# Fitting an antibody to RNA polymerase subunit Rpo5

The site on DNA-directed RNA polymerase subunit Rpo5 posed a mixed chemical problem. Aromatic and aliphatic side chains lay alongside lysines, arginines and exposed backbone, so a binder had to cover greasy surface without stranding charged or polar groups. Every structure and outcome here was computed, with changes in binding inferred from modelled complexes rather than measured.

Target sequence: MTKKFNVLEHELVPDHILLTEEETQEVLKKYGITRGQLPKIKASDVVVKQIGAKPGDVIKIIRKSLTAGRAVAYRLVIE

Starting antibody Fv: VH: QVQLVQSGGGLVKPGGSLRLSCAASGFTISYGKMSWIRQAPGKGLEWVSDIETSSDAAEYADFVKGRLTISRDNVKNSMYLHMNSLRVEDTAVYYCARDDGIFDVWGQGTLVTVSA VL: EIVMTQSPGTLSLSPGETATLSCRASQMVFEGSLAWYQQRRGQAPRLLIYGTSNRATDTPDRFRGSGSGTDFILTISRLEPEDFAVYYCQYGMLTPPTFGQGTKLEIK

Here is the predicted structure of the unmutated complex.
Amino acid sequence: MTKKFNVLEHELVPDHILLTEEETQEVLKKYGITRGQLPKIKASDVVVKQIGAKPGDVIKIIRKSLTAGRAVAYRLVIE
Amino acid sequence: QVQLVQSGGGLVKPGGSLRLSCAASGFTISYGKMSWIRQAPGKGLEWVSDIETSSDAAEYADFVKGRLTISRDNVKNSMYLHMNSLRVEDTAVYYCARDDGIFDVWGQGTLVTVSA
Amino acid sequence: EIVMTQSPGTLSLSPGETATLSCRASQMVFEGSLAWYQQRRGQAPRLLIYGTSNRATDTPDRFRGSGSGTDFILTISRLEPEDFAVYYCQYGMLTPPTFGQGTKLEIK
Repeated sequence: MTKKFNVLEHELVPDHILLTEEETQEVLKKYGITRGQLPKIKASDVVVKQIGAKPGDVIKIIRKSLTAGRAVAYRLVIE
Repeated sequence: QVQLVQSGGGLVKPGGSLRLSCAASGFTISYGKMSWIRQAPGKGLEWVSDIETSSDAAEYADFVKGRLTISRDNVKNSMYLHMNSLRVEDTAVYYCARDDGIFDVWGQGTLVTVSA
Repeated sequence: EIVMTQSPGTLSLSPGETATLSCRASQMVFEGSLAWYQQRRGQAPRLLIYGTSNRATDTPDRFRGSGSGTDFILTISRLEPEDFAVYYCQYGMLTPPTFGQGTKLEIK
């Protein structure tokens, strides 16, 4: 039985984008930080599962809001 | 009409416990991040804890040392701060906030006073 | 471990003047996670500026944010009585998110 991952997404849910390793290293180098300094999100998270992210991956999150515009954040996937 | 409404708080003795509540309306807390931020009298803003509401992944400031626990109830659209082993230095106004790396929605604040 | 340092600690000005508030990061920051908050006496903070320079909803156009790298500025033109408050910068890319210690803008 196939899960309905796309049904769980709501238009108010922020976009979750799985970065490649190259993209991750570019972000970390640009800001002089390590993966461990990023805020964490669990691999058990429904959205993380839906985009196929695994522990150690970095996710870019983009929220579009009529009130606050566009915000970009990063998360490290952990167990 | 996006709003966070807080409740709980009050006066407790050192070693006591409290539960703070933060109810959201006009948006769902699901699939997002929620935070607690505190402000001691006459002092600045200090992050306390946050939670990724879809997975219960939580983080805490070092100064709480396992005494505080953040939780959420996505059905009630609410977040909580469970405070135990309270100390005088925990006296502050506690704010809940919606967190996307910036805090775009704030609750009205709840005063916690820890006094012998 | 990013430290956000605001200056001055207190700024005394009169209505109609222009305030310039500084926020310096201890290392280069992602401008998309740099924000400014206003806290009037007895009230919760409110978002003024996000992404370094974008005004939040209901932020008057006399509030302008700028900066890059490690140096960020909030400029408040034509000060109104309600603008005399405490202002915080904040950076949210890392854990923990960090606030500056605040700048109190007080009436001269």

Residues are numbered sequentially along each chain, not by an antibody numbering scheme. In the starting model, the light chain covered target Y31, I33, V72 and Y74, while the heavy chain faced target K42, D45, R63 and R75. Each trial was built on and compared with the running best, initially this design.

## Trial 1: light-chain M93L and T95P

With light-chain M93L and T95P, the design ranked worse. M93 had rested against target Y31, I33 and Y74, and T95 had made a backbone hydrogen bond with target Q37. Leucine branches where methionine is flexible, and proline lacks a backbone NH. Either might have disturbed the fit, but the variant had no reliable pose to inspect.

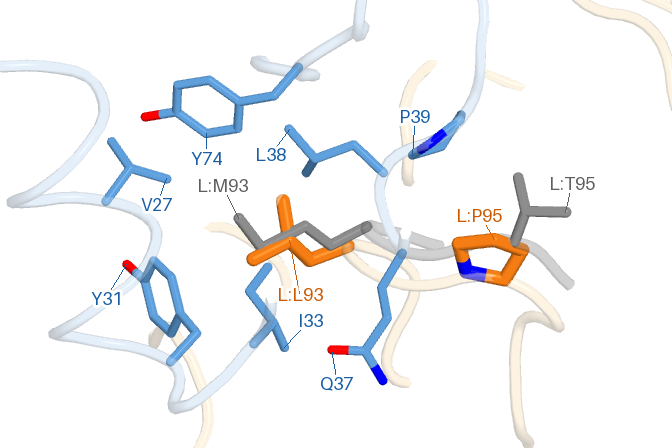
Light-chain M93L and T95P near target Y31, I33, Q37 and Y74, with old side chains gray, new ones orange and target residues blue. Here and below, any dashes link polar atoms that lie close in one sampled model; the text goes by what most predictions agree on, which may be fewer bonds.

## Trial 2: light-chain F30M

Light-chain F30M left computed binding about unchanged. The phenylalanine had touched target Y31, V72 and Y74, whereas methionine kept Y31 and reached K30. Heavy-chain R98 also settled against target R63. A flexible hydrophobic side chain apparently could substitute for the ring, but the swap was not kept.

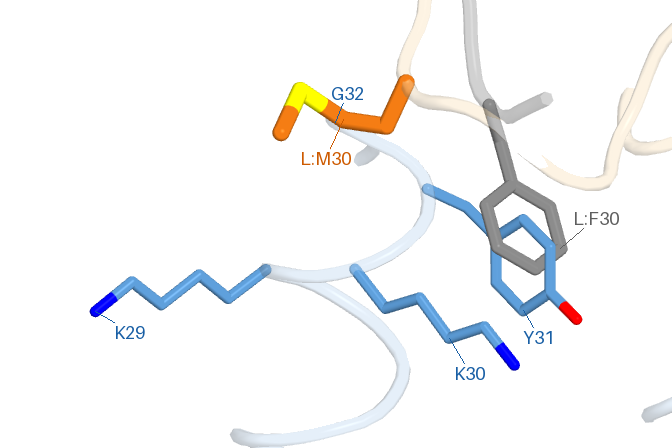
Light-chain F30M beside target K30 and Y31, with the old binder laid onto the new pose.

## Trial 3: heavy-chain Y31V and S55N, light-chain Q27T and L94F

Predicted affinity decreased with heavy-chain Y31V and S55N plus light-chain Q27T and L94F. Heavy-chain Y31 and S55 had contacted target V13 and D45, respectively. Light-chain Q27 had grazed the stretch around target G32, and L94 had leaned on target I33 and Q37. No dependable pose emerged, and the loss could not be assigned to one swap.

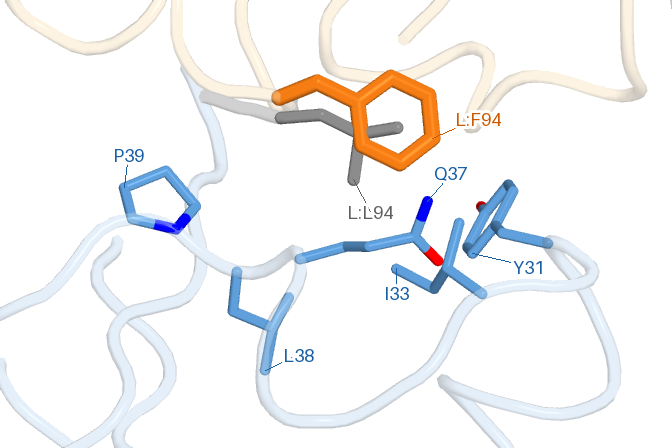
Light-chain L94F near target I33, Q37 and P39.

## Trial 4: heavy-chain D104Q, light-chain F30P

Heavy-chain D104Q with light-chain F30P was predicted to bind more weakly. D104 had only brushed target A68, while F30 had covered target Y31, V72 and Y74. Proline has little reach and constrains the backbone, which made it a plausible cause, though the uncertain pose left both swaps under suspicion.

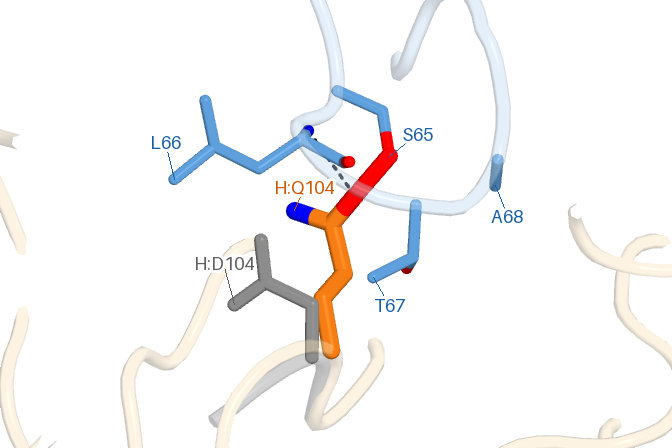
Heavy-chain D104Q near target S65, T67 and A68.

## Trial 5: light-chain M93Y

Light-chain M93Y lowered predicted affinity. Methionine's contacts with target Y31, I33 and Y74 gave way to a complex that could not be modelled with confidence. Since the leucine variant had also ranked worse, albeit with a second swap, this spot may have needed a slender, unbranched side chain.

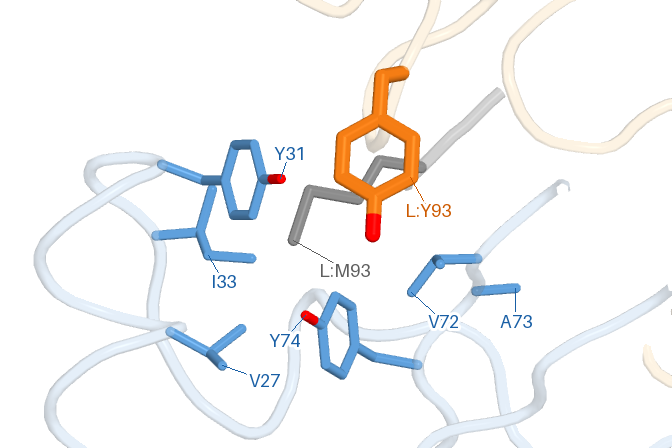
Light-chain M93Y among target Y31, I33 and Y74.

## Trial 6: heavy-chain E59R

Computed binding went down with heavy-chain E59R. The glutamate, in CDR-H2, had lain at the edge of contact with target P39 and K40. Reversing its charge beside a lysine probably turned attraction into repulsion, although no trustworthy pose was available to confirm this.

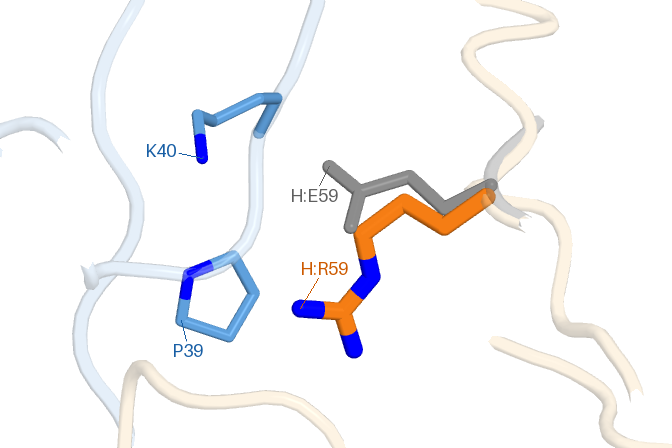
Heavy-chain E59R near target P39 and K40, with the variant laid onto the earlier design's pose.

## Trial 7: heavy-chain S30T, light-chain T95V

Heavy-chain S30T with light-chain T95V was predicted to bind more tightly and became the running best. V95 kept the backbone hydrogen bond with target Q37 and added contact with target P39. Valine resembles threonine with a methyl replacing the hydroxyl, a good match for proline's nonpolar ring. Heavy-chain position 30 made no consistent contact in either form, so valine was the likelier contributor, though it was not tested alone.

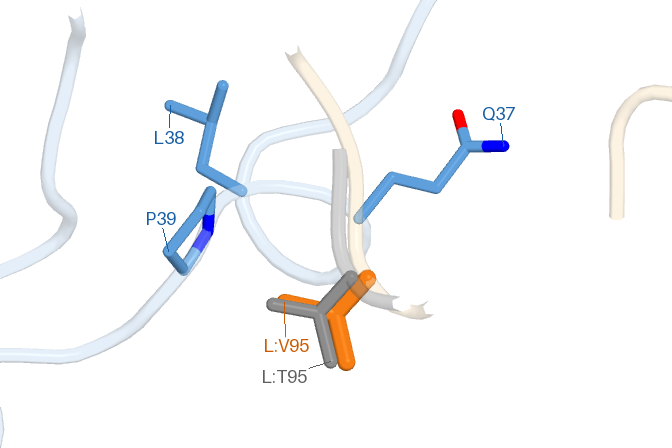
Light-chain T95V beside target Q37, L38 and P39.

## Trial 8: light-chain L94R

Predicted affinity was lower with light-chain L94R. Arginine preserved leucine's contacts with target I33 and Q37 and added a hydrogen bond to Q37, while heavy-chain Y31 picked up target V47. These gains did not explain the result. Possibly the cost of holding a large charged group beside isoleucine outweighed them.

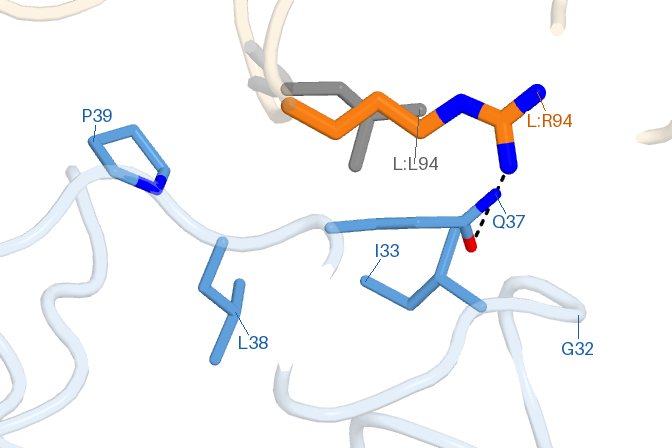
Light-chain L94R beside target I33 and Q37.

## Trial 9: light-chain L94V

Light-chain L94V increased predicted affinity and joined the running best. The smaller valine still met target I33 and Q37, and light-chain Q27 gained a hydrogen bond to the backbone of target G32. Less bulk may have let the light chain seat more snugly, consistent with the poorer showing of the arginine and phenylalanine variants.

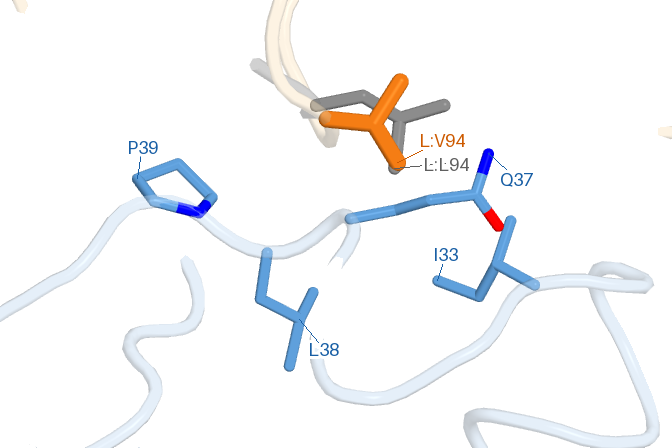
Light-chain L94V beside target I33, Q37 and P39.

## Trial 10: heavy-chain Y31M and E52Q

The pair of heavy-chain Y31M and E52Q ranked worse. Y31 had contacted target V13 and V47 and hydrogen-bonded through its backbone to target R63. Methionine lost that bond and lay against target V7, V13 and V46. Neutral Q52 touched target I41 and traded the salt bridge with target R75 for a hydrogen bond. Either lost interaction might have mattered.

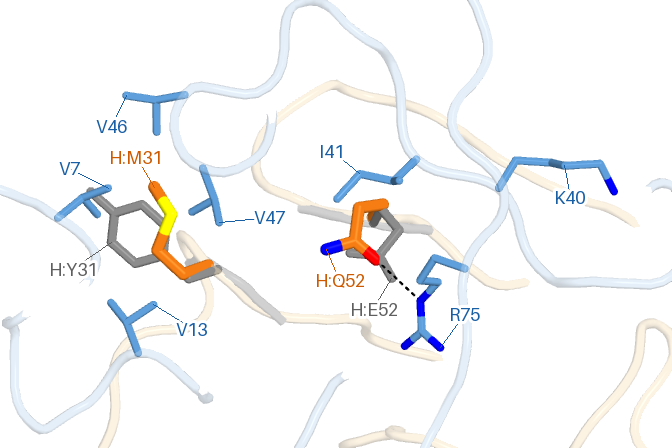
Heavy-chain Y31M and E52Q with target V7, V13, I41, V46, V47 and R75.

## Trial 11: heavy-chain K33T, D56G and A57G, light-chain V95L

Together, heavy-chain K33T, D56G and A57G and light-chain V95L reduced computed binding. T33 replaced a like-charge encounter with target R75 with a hydrogen bond, and L95 reached target L38 while keeping Q37 and P39. However, the glycines withdrew from target K42, heavy-chain E52 lost its salt bridge with R75, and heavy-chain S55 left target D45. Adjacent glycines may have loosened CDR-H2 enough to mask any gains.

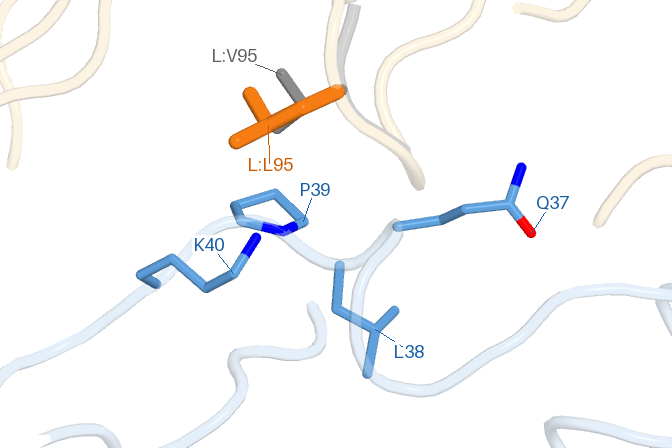
Light-chain V95L beside target Q37, L38 and P39.

## Trial 12: heavy-chain D100S, light-chain S33A, Y50D and V94L

Predicted affinity fell sharply with heavy-chain D100S and light-chain S33A, Y50D and V94L, and no credible pose remained. The swaps removed the acid paired with target R63 and the tyrosine that had covered and hydrogen-bonded to target A68. They also undid the favorable valine and altered a serine that skimmed target V72. Several losses could have added up.

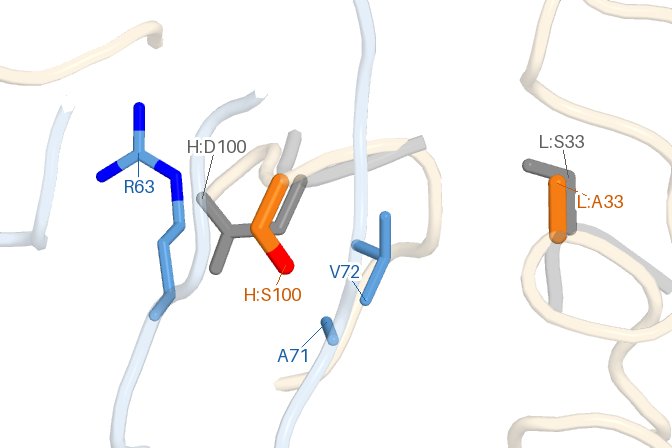
Heavy-chain D100S and light-chain S33A near target R63, A71 and V72.

## Trial 13: heavy-chain A58T and D100E, light-chain T52A and N54S

Computed binding went up with heavy-chain A58T and D100E plus light-chain T52A and N54S, and all were carried forward. The longer E100, in CDR-H3, kept the salt bridge with target R63 and also touched target A71. The other swapped positions had no lasting target contact, though indirect effects were possible.

Heavy-chain S54 gained a hydrogen bond to target D45, while heavy-chain E52 moved from target R75 toward I41 and the like-charged D45. Its salt bridge was thus apparently dispensable.

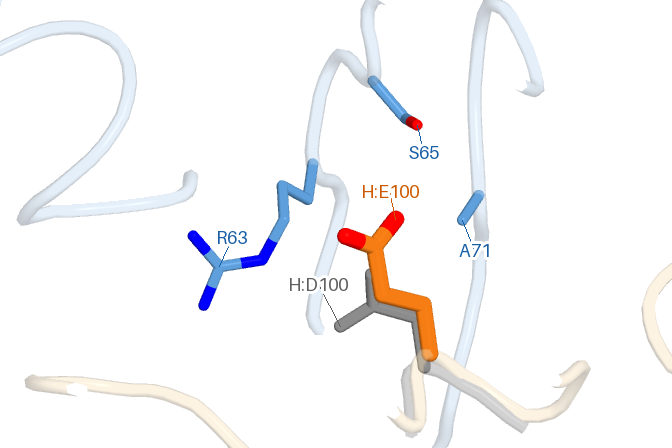
Heavy-chain D100E with target R63, S65 and A71.

## Trial 14: heavy-chain S55D, T58A and E100D, light-chain V94L

The design carrying heavy-chain S55D, T58A and E100D with light-chain V94L ranked far worse. D55 kept serine's hydrogen bond to the backbone of target K42 but put a negative charge near target D45. The other swaps were reversions that left their own contacts intact, with even D100 touching target A71, and heavy-chain E52 regained target R75. Repulsion at D45 and the bulkier L94 were plausible but unseparated causes.

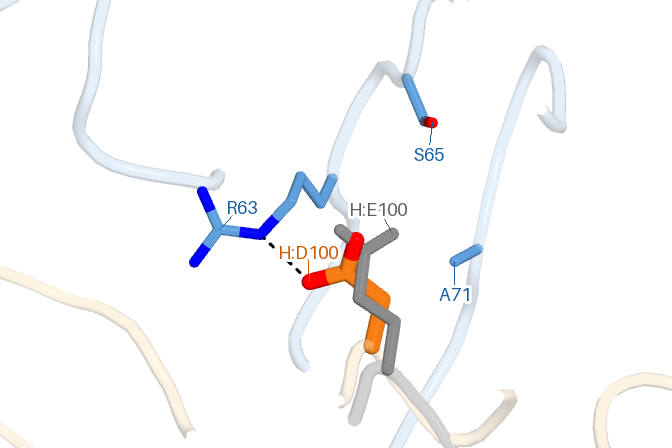
Heavy-chain E100D with target R63, S65 and A71.

## Trial 15: heavy-chain T28S, S55L and E100S, light-chain F30Y

Heavy-chain T28S, S55L and E100S with light-chain F30Y were predicted to bind much more weakly. T28 had touched target L12, S55 had bonded to the backbone of target K42, E100 had paired with target R63, and F30 had lain against target Y31, V72 and Y74. The new pose was unreliable. As in trial 12, a large drop accompanied removal of the acid facing R63, suggesting its importance without isolating it.

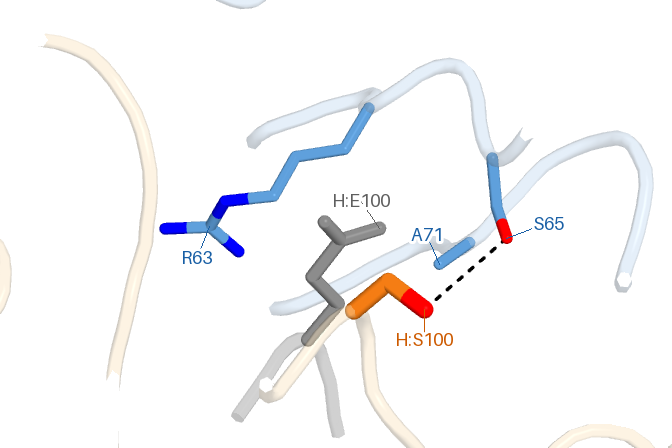
Heavy-chain E100S near target R63, S65 and A71.

## Trial 16: light-chain F30V and Y50F

Predicted affinity was far lower with light-chain F30V and Y50F. V30 held target Y31 but lost V72 and Y74. F50, a framework residue, still covered target A68 but lacked the hydroxyl to bond with its backbone. Methionine at position 30 had given up V72 and Y74 harmlessly, so the missing hydroxyl, or valine's failure to find replacement contacts, seemed a better explanation.

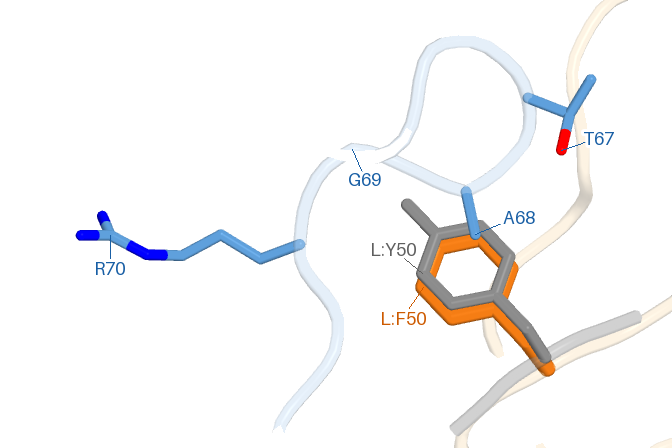
Light-chain Y50F beside target T67, A68 and G69.

## Trial 17: light-chain F30Y and A56T

Computed binding dropped steeply with light-chain F30Y and A56T. Y30 retained only target Y31, perhaps because its hydroxyl fitted poorly against V72 and Y74. T56 pressed on target T67, which alanine had merely grazed, while neighboring light-chain T57 lost its grip on T67 and hydrogen bonds to the backbone of target L66 and T67. The new contact may have displaced more valuable ones.

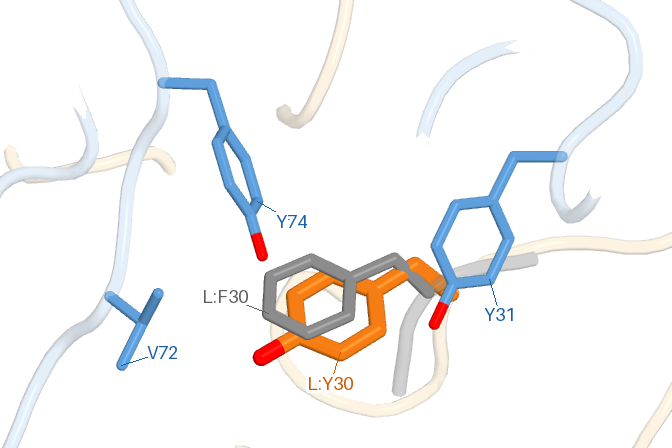
Light-chain F30Y with target Y31, V72 and Y74.

## Trial 18: heavy-chain G32K and A57K

With heavy-chain G32K and A57K, predicted affinity decreased. K32 bonded to the backbone of target L12 but brought positive charge against target R63, which glycine had scarcely touched. K57 kept alanine's contacts with target K40 and K42 and added I78. Heavy-chain E52 regained target R75, but hydrogen bonds from heavy-chain Y31 to target R63 and from heavy-chain S55 to target K42 disappeared. The lysines probably suited these basic surroundings poorly.

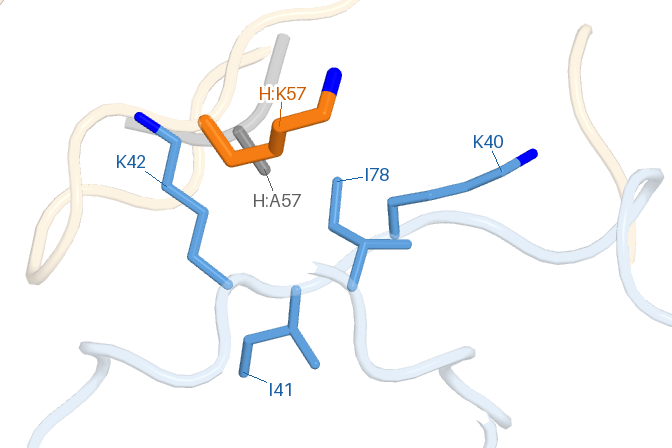
Heavy-chain A57K with target K40, K42 and I78.

## The resulting design

The overall best came from trial 13. It carried heavy-chain S30T, A58T and D100E and light-chain T52A, N54S, L94V and T95V, ranked far better than the start, and had a confidently modelled interface.

Final sequence: VH: QVQLVQSGGGLVKPGGSLRLSCAASGFTITYGKMSWIRQAPGKGLEWVSDIETSSDATEYADFVKGRLTISRDNVKNSMYLHMNSLRVEDTAVYYCARDEGIFDVWGQGTLVTVSA VL: EIVMTQSPGTLSLSPGETATLSCRASQMVFEGSLAWYQQRRGQAPRLLIYGASSRATDTPDRFRGSGSGTDFILTISRLEPEDFAVYYCQYGMVVPPTFGQGTKLEIK

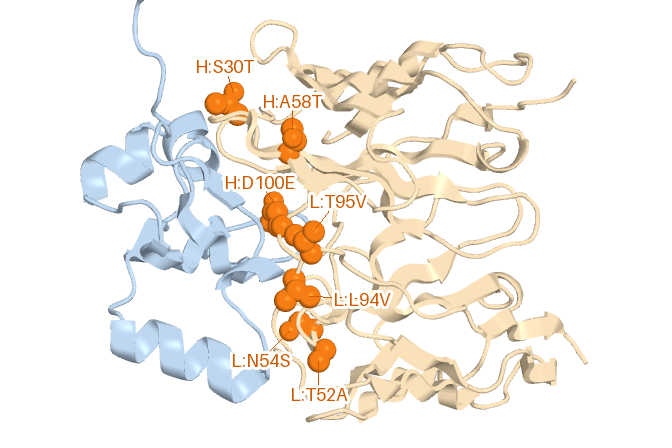
The whole final complex, with the target pale blue, the binder pale orange and side chains that differ from the start as orange spheres.

## What Rpo5 wants from a binder

On the light chain, the predictions favored closely fitted nonpolar side chains: flexible M93 against target Y31, I33 and Y74, phenylalanine or methionine at position 30, and compact valines at 94 and 95 along target I33, Q37 and P39. They also favored keeping light-chain Y50 and T57 hydrogen-bonded to the target backbone from L66 to A68.

On the heavy chain, they favored acids at position 100, facing target R63, and at 59, facing target K40, with small neutral residues at 55 and 57 near target K42 and D45.

The computed results argued against bulk at light-chain 94, rings at light-chain 93, proline in the contacting light-chain loops, paired glycines in CDR-H2, and like charges near target K40, D45 or R63. The evidence was firmest for light-chain 93 and 94 and heavy-chain 59, where swaps were tested alone. Added contacts did not reliably raise predicted affinity, and the models favored those that left neighboring interactions well matched in size and charge.